# Fitting a nanobody to a mixed surface on Hfq

This site on the bacterial RNA-binding protein Hfq poses a problem of mixed chemistry. Its helices present leucine, alanine and tyrosine beside charged side chains, so a binder must cover nonpolar surface while leaving each charge either paired or in water.

Target sequence: MDEEKKIVILMTSGPRTPWRCASPFYIAALMAANDAEVEVFFNMDGTNLIRKGIAEKICPTGEGNCFPQNGQKPKTVYDFMRDAKLAGVRFYSCRQAVDSLGLSEEELIPELDGVVPASEFAIRAMEADKLIVF

Starting nanobody: QVQLQESGGGLVQAGGSLRLSCAASGYIFSIFATGWYRQAPGKEREFVAAIGHKGYAEYADSVKGRFTISRDNAKNTVYLQMNSLKPEDTAVYYCAAKDLLLLSGWAYWGQGTQVTVSS

Computed backbone of the complex, before any changes:
């Protein structure tokens, strides 16, 4: 049986490096649309992207709230994340990282598919066809 | 060329139900999401619901719990089941599709179907 490719993305970049945050989700969406099974695992500063209210304030170019102003509405990192979800990308966060930041369930974005221990990520990374780190 | 055709609109009493259909032709593999917008007279077009090709669905807060979006991939058709309809739901409903290659925005739009909910 032909197997779809399993891609795991470890997303370590977050609001401290805003210029790194949009492309991973665009690329994830493209891979999912080409029948890859794509999971994004948020850790480190990337954990801040799954907090409510954070990603929608991040400009993809790394400057304020700005996507180029050619009569388009500003696009945020959260908009890229939402498009990735629509394309079938699954989102997971590290249990240890969420707990270390003291985040409650109510503070997390609804797009999360789960909060899982680092051990589960390690197994999935070992089983993936590709592991990509941002 | 992608074409979207809505159907299923009509007149219904408050509290009633309708099911809208959006049939797509001119297939392009890069279409990854289909959704519904609506526009009442004198108002801006507003988001209602969207569904991705793998089944993930989003809803506007104003319709959560009352509307359900679904897709039949074999028929290349997306449905919007509208229950517990209110006069405020009266609008022209437009089907739209997103294309990954165009990065953002809804690239393709249908002609719209009228939904009228009477008191």
């Amino acid at each position: 049986m032909d197997e779809e490719k399993k891609i795991v993305i470890l997303m370590t970049s977050g609001p401290r490096t805003p210029w790194r945050c949009a492309s991973p989700f665009y690329i994830a969406a493209l891979m999912a649309a080409n029948d890859a099974e794509v999971e994004v695992f948020f850790n480190m500063d990337g954990t801040n992207l799954i907090r409510k209210g954070i990603a929608e304030k991040i400009c993809p170019t790394g400057e304020g709230n700005c996507f180029p102003q050619n009569g388009q509405k500003p696009k945020t990192v959260y908009d890229f994340m939402r498009d990735a979800k629509l394309a079938g990308v699954r989102f997971y966060s590290c249990r240890q990282a969420v707990d270390s930041l003291g985040l409650s369930e109510e503070e997390l974005i609804p797009e999360l598919d789960g909060v899982v221990p680092a051990s589960e990520f390690a197994i999935r990374a070992m089983e993936a066809d590709k592991l990509i780190v941002f | 060329q992608v074409q979207l055709q809505e159907s299923g609109g009509g007149l219904v009493q408050a509290g009633g139900s309708l099911r809208l259909s959006c049939a797509a032709s001119g297939y392009i593999f890069s279409i990854f999401a289909t959704g519904w917008y609506r526009q009442a007279p004198g108002k801006e077009r507003e988001f209602v619901a969207a569904i991705g090709h793998k089944g993930y669905a989003e809803y506007a807060d104003s319709v959560k719990g009352r509307f359900t979006i679904s897709r039949d991939n074999a028929k290349n058709t997306v449905y919007l089941q509208m229950n517990s309809l209110k006069p405020e739901d009266t609008a022209v409903y437009y089907c739209a599709a997103k294309d990954l290659l165009l990065l953002s925005g809804w690239a393709y739009w249908g002609q719209g179907t009228q939904v009228t909910v009477s008191s």

All structures and binding outcomes here are computed predictions, with no affinity measurements behind them. Residues are numbered sequentially along each chain, not by an antibody scheme. Each variant changes the nanobody and is compared with the parent, the best design up to that point.

## 1. Gly52Met

Gly52, in the binder's CDR2 loop, grazes target Leu86. Methionine here is predicted to weaken binding greatly. The variant has no reliable modelled pose, so the reason is uncertain, but a long side chain may not fit where glycine sits.

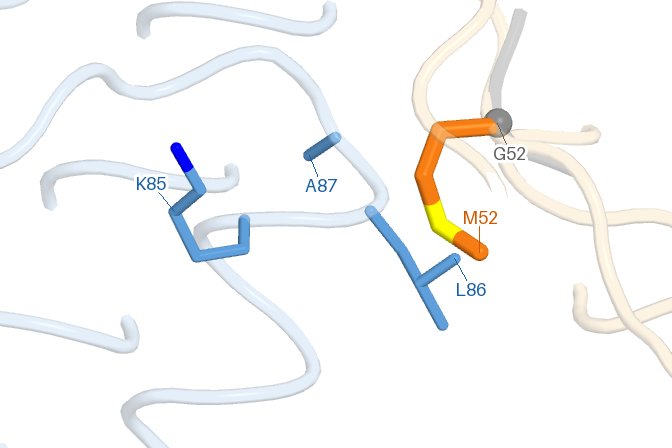
Gly52Met laid onto the parent's pose, with the old residue gray, the new one orange, and target Lys85, Leu86 and Ala87 blue. In every panel, a dashed line is a polar contact in that particular model; the discussion ignores those that don't recur across predictions.

## 2. Phe32Arg

Phe32 in CDR1 rests against target Asp83, Leu86 and Ala87. With arginine, predicted binding is about the same. The new side chain lies against target Ala33 and hydrogen-bonds to its backbone, while several neighboring contacts rearrange. This alternative attachment may offset the lost ring.

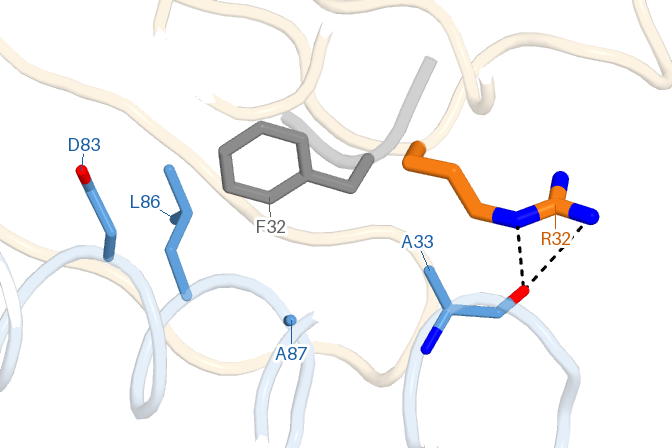
Phe32Arg with target Ala33, Asp83, Leu86 and Ala87.

## 3. Tyr56Asp/Glu58Asp

In CDR2, Tyr56 covers target Lys85 and Leu86, while Glu58 forms a salt bridge with target Arg82, touches Leu86 and lies near Glu111. The double change has little predicted effect. Asp58 keeps the bridge, and Asp56 forms its own with target Arg90. Better charge pairing may compensate for lost packing, though the two changes cannot be judged separately.

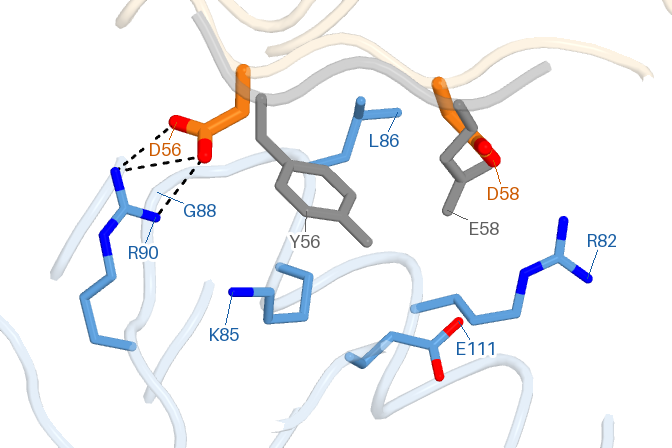
Tyr56Asp/Glu58Asp with target Arg82, Lys85, Leu86, Arg90 and Glu111.

## 4. Glu58Trp

Glu58, the partner of target Arg82, now becomes a large aromatic residue. The change is predicted to weaken binding. No dependable pose emerges; possibly the rigid indole gives up the salt bridge without fitting the available space.

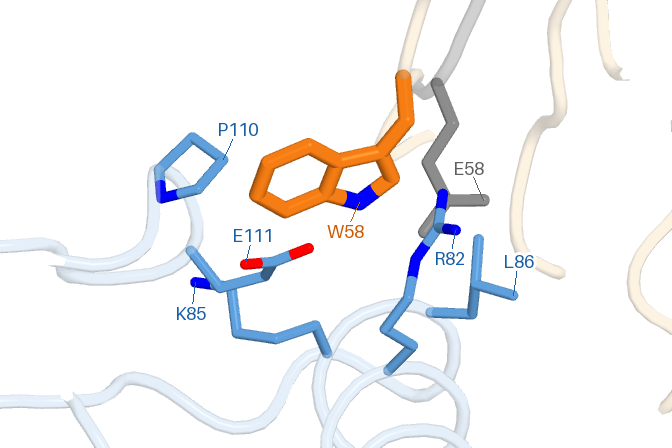
Glu58Trp with target Arg82, Leu86 and Glu111.

## 5. Ile51Trp

Ile51 in CDR2 makes only glancing contact with target Leu86. Replacing it with tryptophan weakens predicted binding. Trp51 finds no lasting target contact. Binder His53 gains a backbone hydrogen bond with Leu86, but binder Lys54 loses its hold on target Ala32 and Gly88, suggesting that the added bulk displaces the loop.

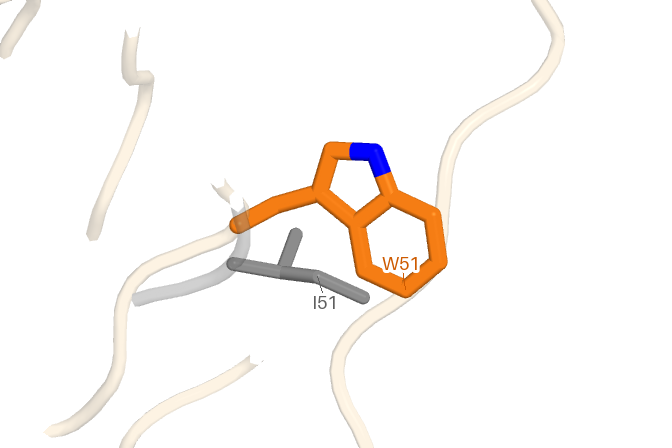
Ile51Trp, with no target residue near enough to draw.

## 6. His53Arg/Ala107Asp

His53 in CDR2 brushes target Leu86, and Ala107 in CDR3 has no stable target contact. Together, the changes leave predicted binding essentially level. Arg53 hydrogen-bonds to the backbone of target Ala33, while Asp107 remains unengaged. Losses nearby may cancel the gain: binder Lys54 gives up its bond to target Ala32, and binder Leu100 leaves target Ala33.

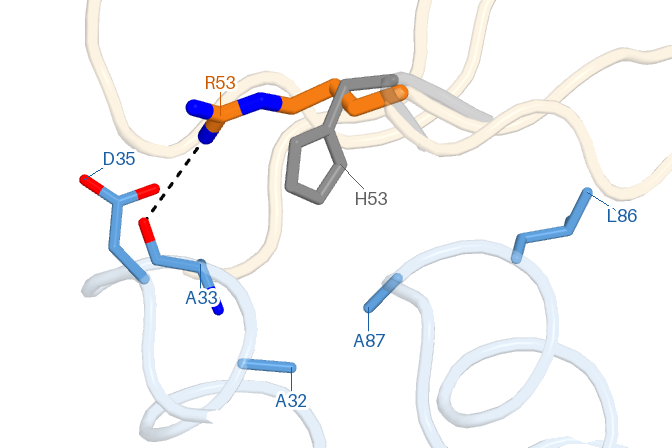
His53Arg with target Ala32, Ala33 and Leu86.

## 7. Leu103Pro

Leu103 in CDR3 leans on target Tyr26, and its backbone hydrogen-bonds to target Lys75. Proline makes little difference to predicted binding. Yet it loses both interactions and only skims target Gln69 and Lys75. The contacts do not explain this tolerance.

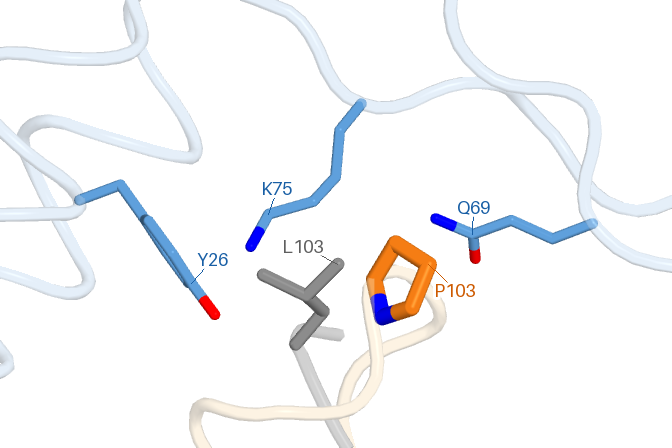
Leu103Pro with target Tyr26, Gln69 and Lys75.

## 8. Leu100Ile

Leu100 in CDR3 sits on a nonpolar patch formed by target Ala29, Leu30 and Ala33. Its isomer isoleucine is predicted to strengthen binding, and this variant becomes the parent. Ile100 touches the same residues, so the gain may come from shape: branching nearer the backbone could fit the patch more closely or steady the loop.

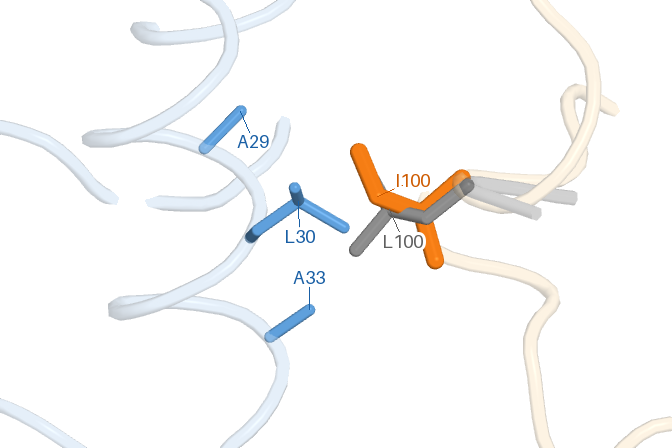
Leu100Ile with target Ala29, Leu30 and Ala33.

## 9. Lys98Tyr

Lys98 in CDR3 forms a salt bridge with target Asp83. A large weakening of binding is predicted for tyrosine. The variant cannot be placed reliably on the target. Loss of the charge pair is a plausible cause, and the ring's bulk may contribute.

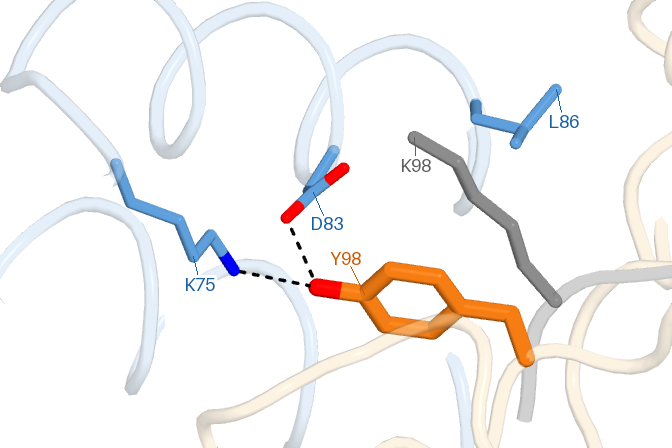
Lys98Tyr with target Lys75, Asp83 and Leu86.

## 10. Glu58Met

Glu58 pairs with target Arg82 and touches Leu86, but also lies near the like charge of target Glu111. Methionine is predicted to strengthen binding and is carried forward. Met58 packs against Arg82 and Leu86, and binder Lys98 adds packing against target Asp83. A flexible, neutral chain probably relieves repulsion while fitting where tryptophan cannot.

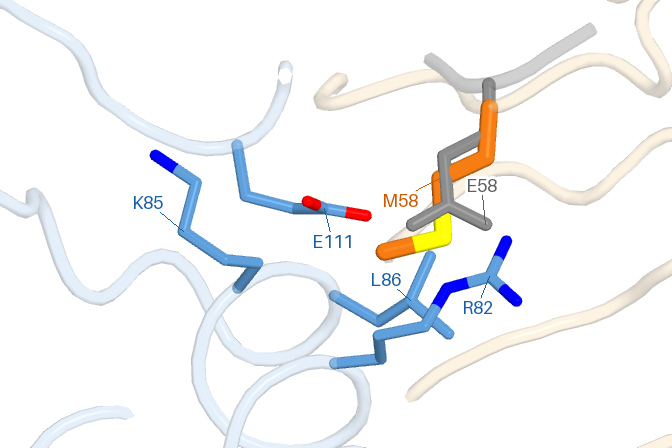
Glu58Met with target Arg82, Lys85, Leu86 and Glu111.

## 11. Ser104Ala

Ser104 in CDR3 has no persistent contact with the target. Removing its hydroxyl leaves predicted binding much as it is. Ala104 just reaches target Lys75, apparently too lightly to matter.

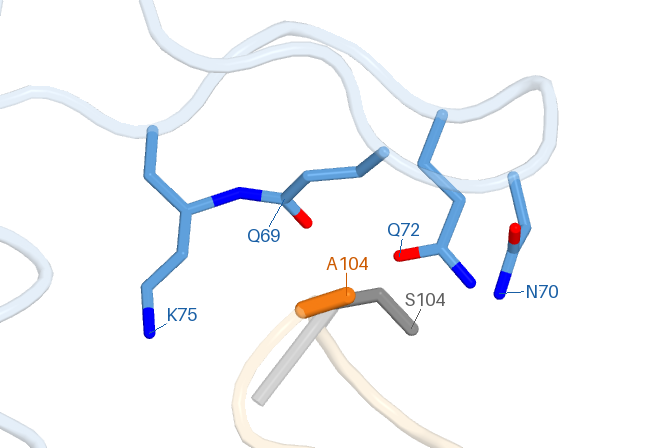
Ser104Ala with target Gln69, Asn70, Gln72 and Lys75.

## 12. Tyr56Asn

Tyr56 lays its side chain across target Lys85 and Leu86. Asparagine is predicted to weaken binding sharply. Asn56 hydrogen-bonds to the backbone of both residues, and binder Met58 reaches Lys85, but these contacts seem a poor exchange for aromatic packing. The aspartate tolerated earlier had a salt bridge as possible compensation, as well as a different neighbor at position 58.

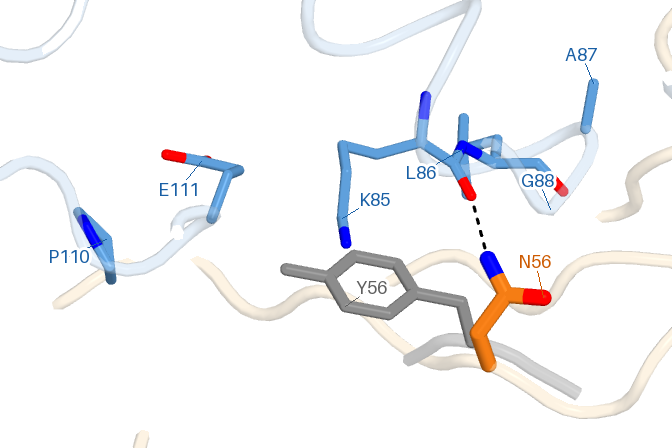
Tyr56Asn with target Lys85, Leu86, Ala87 and Gly88.

## 13. Ser104Asn

Ser104, still without a steady target partner, becomes a larger polar residue. Predicted binding hardly moves. Asn104 finds no partner either, and a lost contact between binder His53 and target Ala87 appears to cost little.

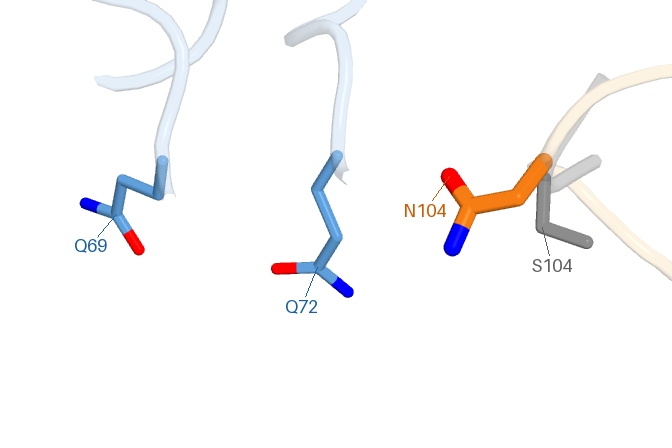
Ser104Asn with target Gln69 and Gln72.

## 14. Phe29Ser/Gly105Gln

Neither Phe29 in CDR1 nor Gly105 in CDR3 touches the target consistently. The pair of changes is predicted to strengthen binding, and both enter the parent. Ser29 remains unengaged, and Gln105 only grazes target Gln72.

Elsewhere, the backbone of binder Ile100 gains a hydrogen bond to target Tyr26, and binder Ser104 settles against target Asp83, although binder Lys98 now lies near the like charge of target Lys75. The benefit may come from a repositioned CDR3, but it cannot be assigned to either change alone.

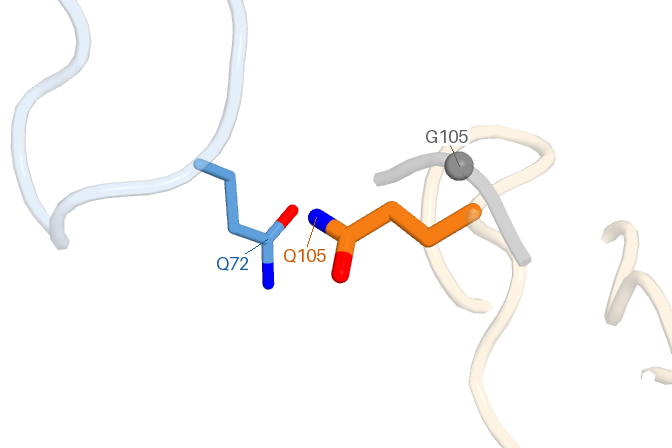
Gly105Gln with target Gln72.

## 15. Leu103Phe

Leu103 meets target Tyr26 with its side chain and Lys75 with its backbone. Phenylalanine is predicted to bind about equally well, so the parent keeps leucine. Phe103 preserves both interactions, and its ring seems to add nothing useful.

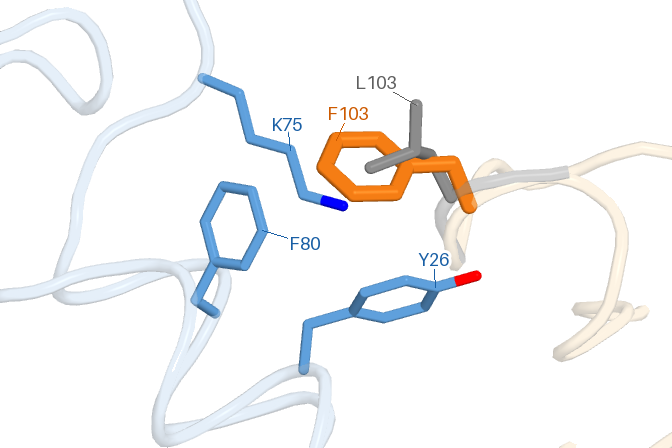
Leu103Phe with target Tyr26, Lys75 and Phe80.

## 16. Ile51Leu/Tyr56Gly

Ile51 skims target Leu86, while Tyr56 covers both that residue and Lys85. This variant is predicted to weaken binding severely. Leu51 and Gly56 make only marginal contact with Leu86, and binder Ile100 loses its hydrogen bond to target Tyr26. Removal of the ring is the likelier cause, given Tyr56Asn, but the changes are not separated here.

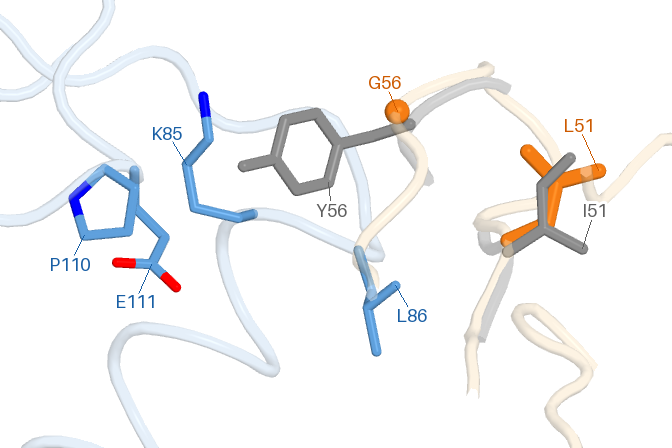
Ile51Leu/Tyr56Gly with target Lys85, Leu86, Pro110 and Glu111.

## 17. Lys98Ile

Lys98 both packs and pairs with target Asp83, while sitting near the positive charge of target Lys75. With isoleucine, predicted binding weakens greatly. Ile98 scarcely reaches Asp83, and binder Ile100 loses its bond to target Tyr26 and its packing against Ala29. Taken with the tyrosine result, this suggests that the salt bridge is worth more than any relief from repulsion.

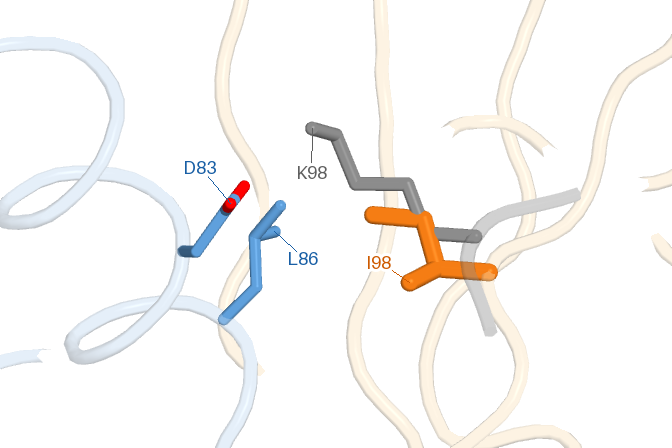
Lys98Ile with target Asp83 and Leu86.

## What this target wants from a binder

The best design of the series carries Phe29Ser/Glu58Met/Leu100Ile/Gly105Gln and is predicted to bind far more strongly than the starting nanobody.

Final sequence: QVQLQESGGGLVQAGGSLRLSCAASGYISSIFATGWYRQAPGKEREFVAAIGHKGYAMYADSVKGRFTISRDNAKNTVYLQMNSLKPEDTAVYYCAAKDILLLSQWAYWGQGTQVTVSS

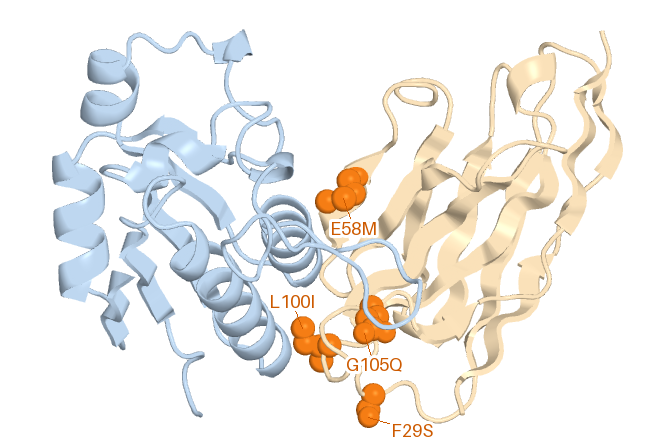
The final complex, with the target pale blue, the binder pale orange, and side chains that differ from the start as orange spheres.

The predictions favor a binder that surrounds target Leu86 with nonpolar surface, here from binder Phe32, Ala33, Ala50, Tyr56 and Met58. They prefer an aromatic ring at position 56 and a flexible, uncharged chain at 58. In CDR3, they favor lysine at 98 to pair with target Asp83, and isoleucine at 100 against target Tyr26, Ala29 and Leu30. Binder Ser29 and Gln105 are supported only as a pair.

Binder positions 32, 103 and 104 touch the target in the final design but tolerate the replacements tried. The predictions argue against bulky replacements at 51 and 52, tryptophan at 58, a small neutral residue at 56, and loss of the positive charge at 98.